The target is a LysR family transcriptional regulator from Pseudomonas viridiflava, and the sequence used may represent just one domain. The site was almost entirely helical, with aliphatic side chains interspersed among polar and charged ones.

Target sequence: MINHPQHKKYFAMRRLNLNHLHTFSLVIAHGSFSAAAERLHLTQPAVSLQVRQLEDQLNLRLIERVGKRLKPTSAGGALLQHISRTAAVVEDTLL

Starting nanobody (VHH): EVQLVESGGGLVQPGGSLRLSCAASGFGFEYFRMSWVRQAPGKGLEWVSYIMPKGDTTNYADSVKGRFTISRDNSKNTLYLQMNSLRAEDTASYYCARLEFFFASFDVWGQGTLVTVSS

Co-folded model of the target and the binder:
């Protein structure tokens, strides 16, 4: 019998790859895998693989296509908010 | 097309108030930190304030704390800056800017709106 909410919370606490998080964020910011790849000096297949590896690690879909545009899923949107909070904290600490 | 358009600048007397708006389009506004940055005539860029994607957390430069309030309305894709108790040193072009997720840098800028504080 599960005491429900803590299992979801601990499931998401595995070590995350910051490069994969950064790559995911650039795909959303530039609206395409190819534009993110140019910014990162990587190939489009490499960017796609990094995002998939992140999705597999989290067991969550993070990006969906709506028409011609890429949009974060609900989980992807939540992750972007956490990325922003983490970046702000690190920025404050390093200053 | 990703675009930021500022409005609401003008001439105002010291001690006065002004509200700036920034209309965003072409991107998921609600996912990004947004910032105001200003440039006084003949000076460099000065960061003014940022606001988190949900609008729940804000941060201000010391020079404007207590006088300026940043806010956003994600349903209207609009960023705001309420400026109170204006001083001559607040005279500047005010720019709306989108923050990158991982870096303290700005990847999309508006064209700016001029605020002049003068007697």
């Amino acid at each position: 019998m599960i005491n429900h909410p803590q299992h979801k919370k601990y499931f998401a606490m595995r070590r995350l790859n910051l490069n994969h998080l950064h790559t995911f964020s650039l795909v959303i910011a530039h609206g395409s895998f190819s534009a993110a790849a140019e910014r990162l000096h990587l190939t489009q297949p490499a960017v796609s693989l990094q995002v998939r590896q992140l999705e597999d690690q989290l067991n969550l879909r993070l990006i969906e296509r709506v028409g011609k545009r890429l949009k974060p899923t609900s989980a992807g949107g939540a992750l972007l908010q956490h990325i922003s909070r983490t970046a702000a904290v690190v920025e404050d600490t390093l200053l | 097309e990703v675009q930021l358009v500022e409005s609401g600048g003008g001439l105002v007397q010291p001690g006065g108030s002004l509200r700036l708006s920034c209309a965003a389009s072409g991107f998921g506004f609600e996912y990004f930190r947004m910032s105001w940055v200003r440039q006084a005539p003949g000076k460099g860029l000065e960061w003014v304030s940022y606001i988190m994607p949900k609008g729940d957390t804000t941060n201000y430069a010391d020079s404007v704390k207590g006088r300026f309030t940043i806010s956003r309305d994600n349903s209207k894709n609009t960023l705001y800056l309420q400026m109170n108790s204006l001083r001559a040193e607040d005279t500047a072009s005010y720019y709306c800017a989108r923050l990158e997720f991982f870096f303290a840098s700005f990847d999309v800028w508006g064209q700016g709106t001029l605020v002049t504080v003068s007697s």

Residues are numbered sequentially along each chain, not by an antibody scheme. However plausible they look, all structures and binding effects here were predicted, not measured.

## Positions 26 and 33

The first variant, p.Gly26Ser with p.Arg33Ile, ranked far lower than the starting design. Gly26 had made no stable contact, whereas Arg33 in CDR1 had lain against target Ser84 and formed a salt bridge with target Glu91. Isoleucine cannot keep that bridge, but the variant could not be placed reliably, and the two effects were not separated.

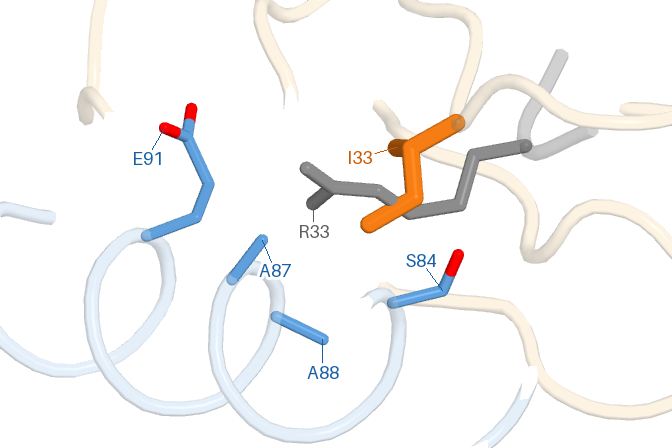
p.Arg33Ile, with the old side chain gray, the new one orange and target Ser84 and Glu91 blue. The close-ups each come from a single predicted structure, whose polar contacts are dashed; some don't hold up in repeat predictions, and the text doesn't count them.

## Positions 31 and 59

Combining p.Tyr31Arg and p.Asn59Met gave a poorer predicted binder. Tyr31 in CDR1 had covered target Pro72, Gly77 and Leu80, while Asn59 in CDR2 had grazed target Asp92. A charge may suit that nonpolar patch badly, though no trustworthy complex emerged to show it.

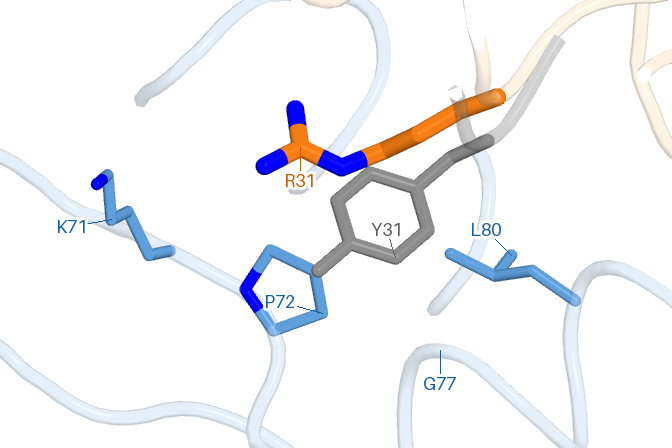
p.Tyr31Arg beside target Pro72, Gly77 and Leu80.

## Positions 53 and 101

With p.Pro53Leu and p.Phe101Arg, the design scored far below the start. Pro53 in CDR2 had rested on target Ser84, and Phe101 in CDR3 on target Ser25 and Leu80. The new binding mode was uncertain; a loosened loop or a buried charge could have been responsible.

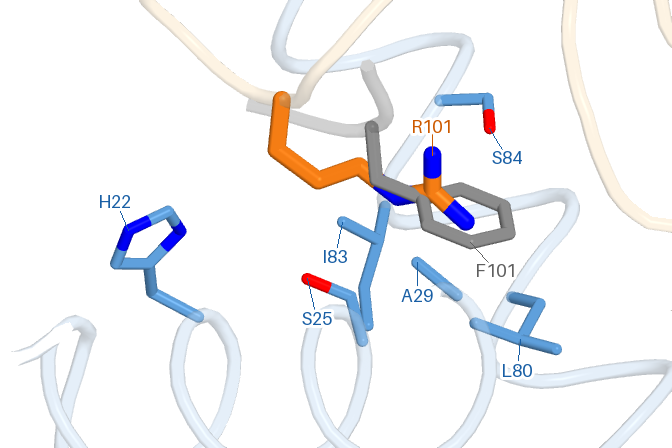
p.Phe101Arg near target Ser25 and Leu80.

## Position 52

The CDR2 mutation p.Met52Leu left the ranking essentially unchanged and was not kept. Methionine had contacted target Ser84 and Arg85. Leucine reached only the latter, which apparently sufficed.

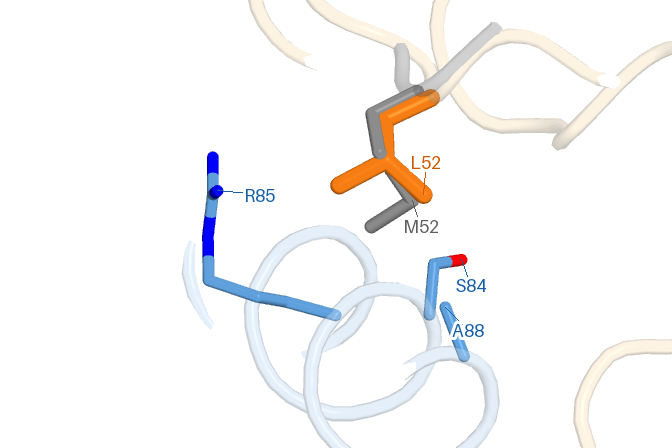
p.Met52Leu with target Ser84, Arg85 and Ala88.

## Position 104

In CDR3, p.Ala104Arg was computed to be favorable and gave the best design so far. Both residues lay against target Glu91 and hydrogen-bonded to it through their backbone, so the contacts did not explain the gain. A positive charge near target Glu91 and Asp92 may have helped.

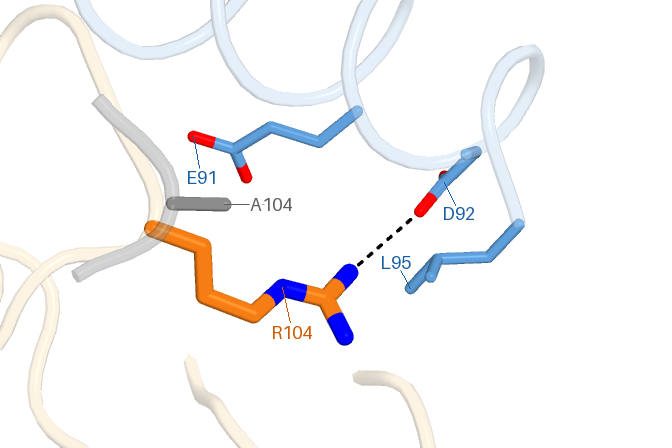
p.Ala104Arg near target Glu91, Asp92 and Leu95.

## Position 33

On that new background, p.Arg33Gly ranked far lower, and no reliable complex was obtained. Glycine removed the side chain that had touched target Ser84 and paired with target Glu91. Here the mutation stood alone, suggesting that Arg33 was an anchor, although added backbone flexibility may also have mattered.

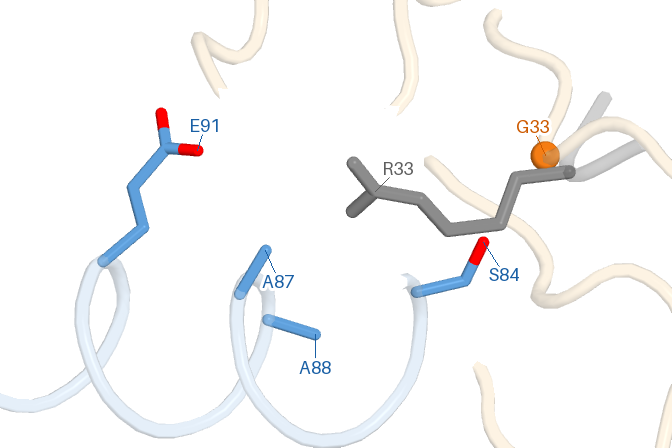
p.Arg33Gly with target Ser84 and Glu91.

## Positions 104 and 107

The pair p.Arg104Pro and p.Asp107Arg scored below the best design so far. Proline, which has no amide hydrogen, still touched target Glu91 but lost the backbone hydrogen bond. Asp107 had skimmed target Ala29, whereas Arg107 brought a like charge against target Arg39. Binder Glu100 also lost its salt bridge to that arginine, and binder Arg98 its hydrogen bond to the target Ala29 backbone.

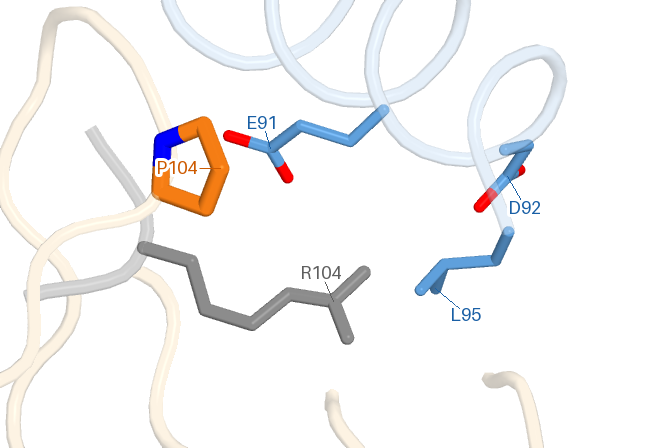
p.Arg104Pro beside target Glu91, Asp92 and Leu95.

## Position 31

The mutation p.Tyr31Gln was computed to be roughly neutral and was left behind. Glutamine retained contact with target Pro72 but not Gly77 or Leu80, so covering the whole patch seemed dispensable.

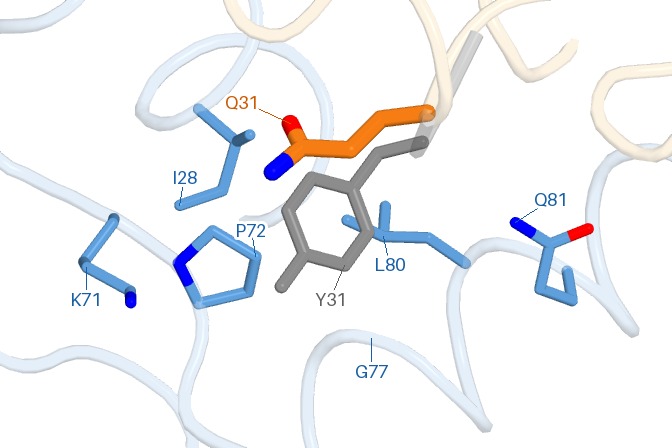
p.Tyr31Gln with target Pro72, Gly77 and Leu80.

## Positions 31 and 101

Together, p.Tyr31Phe and p.Phe101Tyr made a poorer predicted binder. Phe31 preserved the tyrosine's contacts. Tyr101 stayed on target Ser25 and Leu80 but exchanged target Ala29 for Ile83 and Ser84. The contacts offered no clear cause, though burying the new hydroxyl may have been costly.

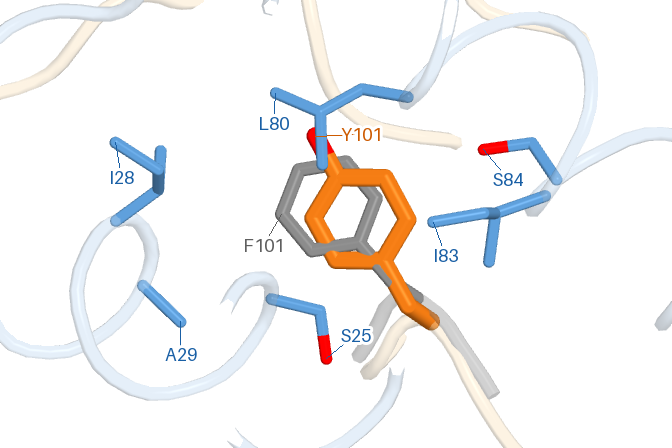
p.Phe101Tyr among target Ser25, Leu80, Ile83 and Ser84.

## Positions 54 and 102

A variant carrying p.Lys54Glu and p.Phe102Gly ranked lower. In CDR2, Glu54 still touched target Gln81 but lacked lysine's hydrogen bond to it. In CDR3, Phe102 had nestled against target Leu21, His22 and Ile83, whereas glycine only brushed target Ala87. Either loss could have contributed.

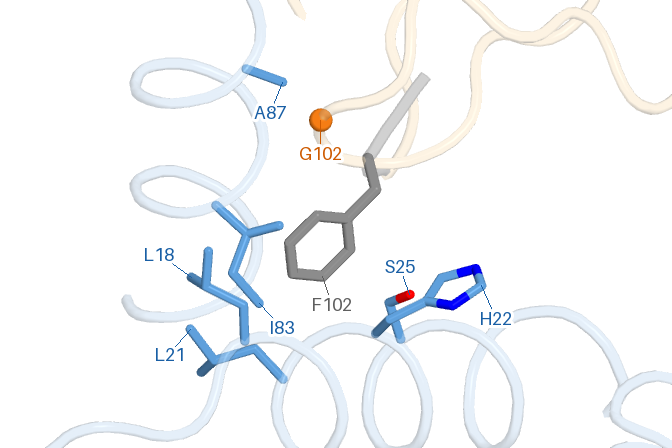
p.Phe102Gly with target Leu21, His22, Ile83 and Ala87.

## Position 27

In CDR1, p.Phe27Val was computed to be unfavorable. A backbone hydrogen bond to target Arg69 disappeared, leaving only a glancing contact with target Ile28. Because the lost bond involved the main chain, the smaller, branched residue may have reshaped the loop.

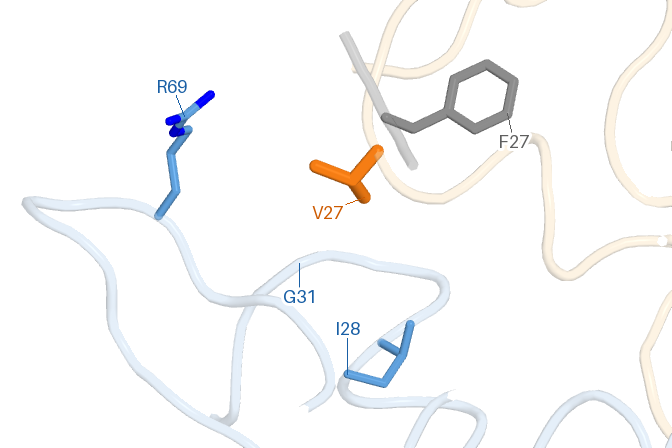
p.Phe27Val near target Ile28 and Arg69.

## Position 50

With p.Tyr50Asp in CDR2, the design ranked about level, and tyrosine was retained. Its hydrogen bond to target Asp92 gave way to no persistent contact, suggesting that this bond contributed little.

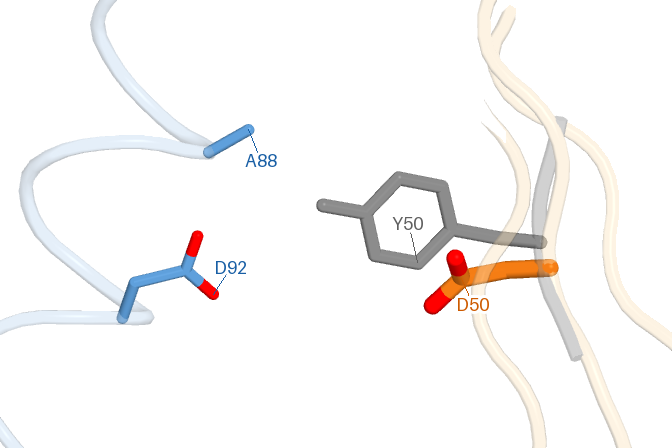
p.Tyr50Asp with target Ala88 and Asp92.

## Positions 52 and 57

Pairing p.Met52Leu with p.Thr57Arg produced a better predicted binder, and both were carried forward. Leu52 again kept target Arg85 and let go of Ser84. Thr57 in CDR2 had had no lasting partner, but arginine reached target Val89 and formed a salt bridge with target Asp92. Binder Tyr50 also settled against target Ala88 and Asp92. Since Leu52 alone had been neutral in the starting design, Arg57 probably supplied the gain.

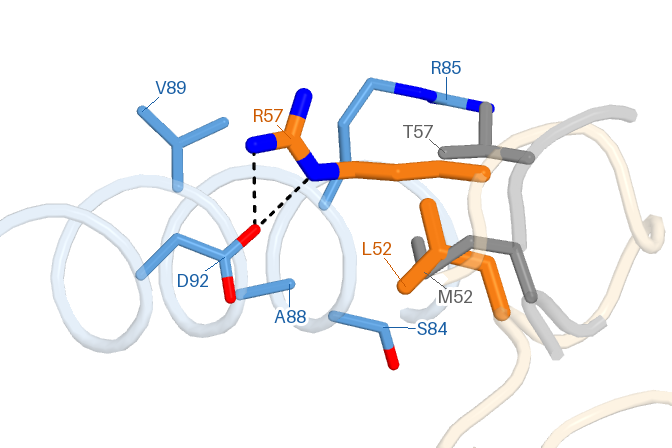
p.Met52Leu and p.Thr57Arg along target Arg85, Val89 and Asp92.

## Positions 100 and 102

The CDR3 mutations p.Glu100Pro and p.Phe102Ile together scored below the best design so far. Pro100 traded the salt bridge with target Arg39 for contact with target Leu26. Ile102 held target His22 but lost Leu21, Ser25 and Ile83. Reduced packing or a proline-constrained loop could account for the result.

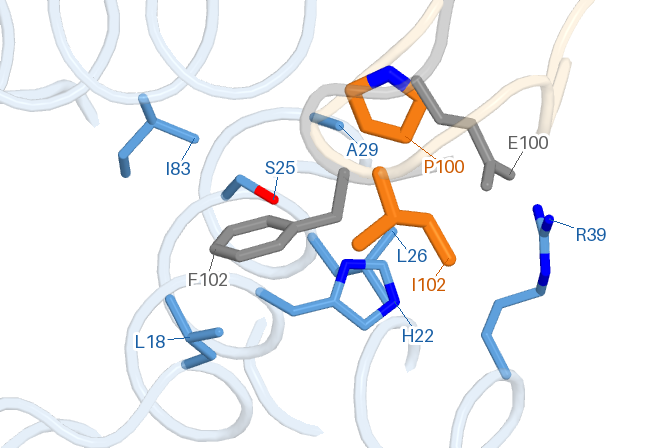
p.Glu100Pro and p.Phe102Ile with target His22, Leu26, Arg39 and Ile83.

## Threonine at position 59

Introducing p.Asn59Thr made no real difference to the ranking, and it was not adopted. By then Asn59 was hydrogen-bonded to target Asp92, while threonine made no consistent contact. Binder Arg57 may have been partner enough for that carboxylate.

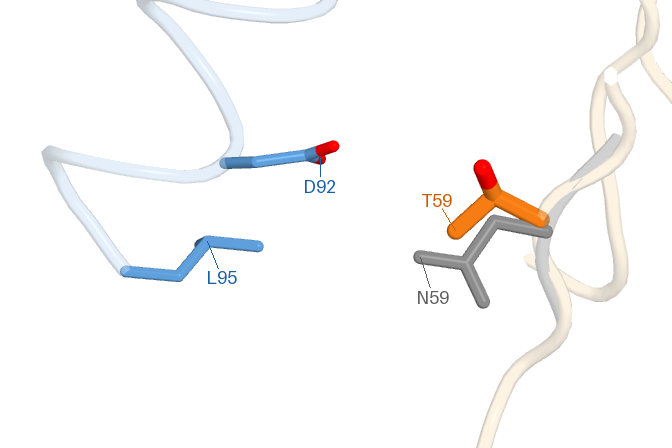
p.Asn59Thr near target Asp92 and Leu95.

## Histidine at position 59

The alternative p.Asn59His scored on a par with the best design so far, so asparagine stayed. Histidine scarcely reached target Asp92, and binder Tyr50 lost its hydrogen bond there too. Again, the neutral hydrogen bonds to this aspartate appeared expendable.

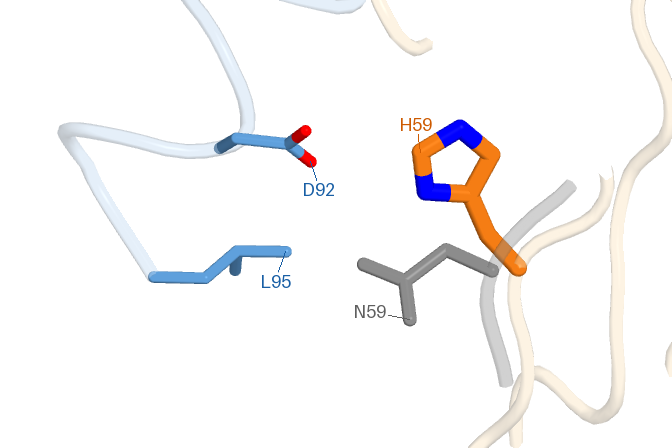
p.Asn59His near target Asp92 and Leu95.

## Position 100

The single mutation p.Glu100Val ranked higher and was kept. Valine gave up the salt bridge to target Arg39 and sat against target Ser25, Leu26 and Ala29, a largely nonpolar surface that probably suited it better than a carboxylate.

Its neighbors shifted as well. Binder Phe101 left target Ser25 and Leu80 for Leu18, Leu21, His22 and Ile83, binder Phe32 gained target Ile28, and binder Arg33 moved from target Ser84 to Ala87 and Ala88. The benefit may partly reflect this repacking.

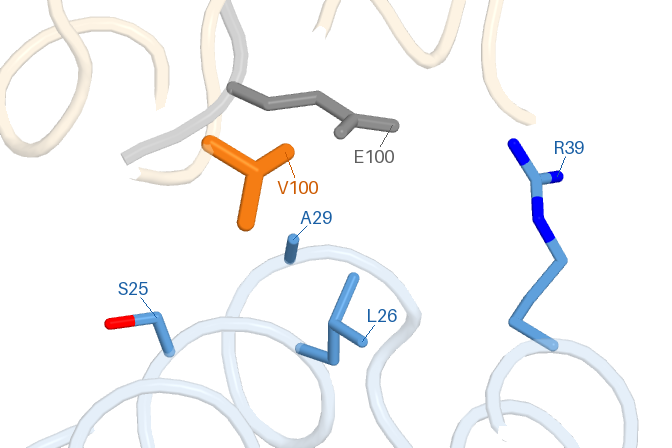
p.Glu100Val with target Ser25, Leu26, Ala29 and Arg39.

## Position 32

In CDR1, p.Phe32Leu gave a far poorer predicted binder. Leucine maintained contact with target Ala29 but not Ile28. That modest loss hardly explained so large a drop; perhaps the ring also supported the neighboring loops.

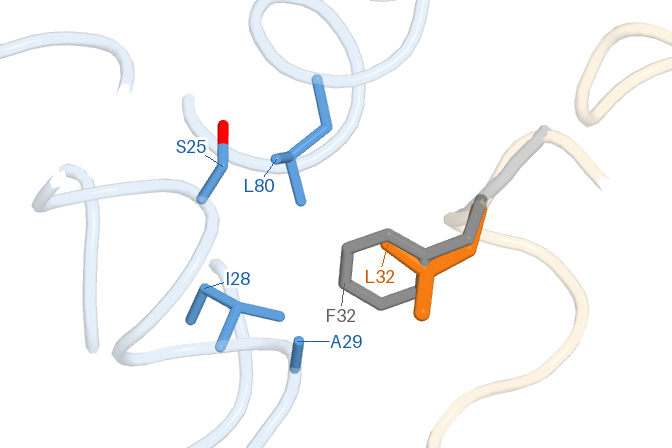
p.Phe32Leu beside target Ile28 and Ala29.

## Position 101

The variant p.Phe101Ser ranked much the same and was not taken forward. Serine touched and hydrogen-bonded to target His22 but relinquished target Leu18, Leu21 and Ile83. Binder Phe102 took over those contacts, which probably compensated for the missing ring.

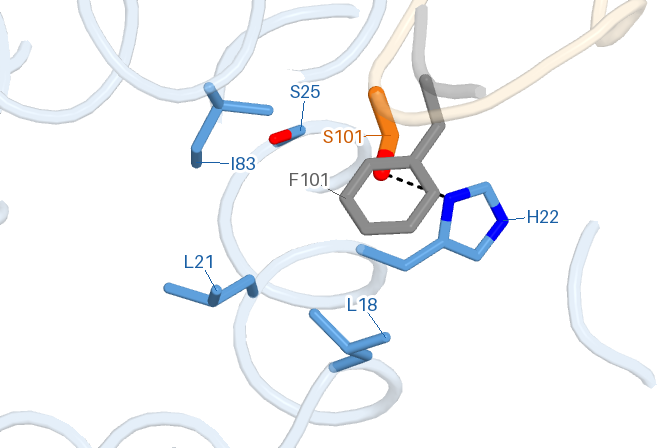
p.Phe101Ser among target Leu18, Leu21, His22 and Ile83.

## The overall best design

The best design carried p.Met52Leu, p.Thr57Arg, p.Glu100Val and p.Ala104Arg. It ranked far higher than the start, and its interface was predicted with confidence.

Final sequence: EVQLVESGGGLVQPGGSLRLSCAASGFGFEYFRMSWVRQAPGKGLEWVSYILPKGDRTNYADSVKGRFTISRDNSKNTLYLQMNSLRAEDTASYYCARLVFFFRSFDVWGQGTLVTVSS

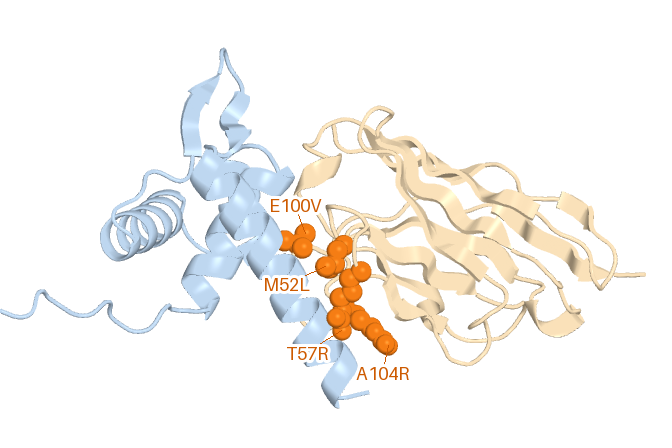
The whole final complex, with the target pale blue, the binder pale orange and the mutated side chains as orange spheres.

Against this target, the predictions favored positive charge near the acidic pair Glu91 and Asp92. Binder Arg33 and Arg57 supplied the respective salt bridges, and arginine was also preferred to alanine at 104. On the nonpolar surface they favored binder Phe32 against target Ile28 and Ala29, a compact valine at 100 against target Leu26, and a phenylalanine from 101 or 102 against target Leu21 and Ile83.

Binder positions 31, 50, 52 and 59 tolerated the single mutations tried. The predictions argued against removing Arg33 or shrinking Phe27 or Phe32. Less certainly, because these came in paired mutations, they also disfavored shrinking Phe102, placing proline at 100 or 104, and introducing arginine at 101 or at 107, next to target Arg39.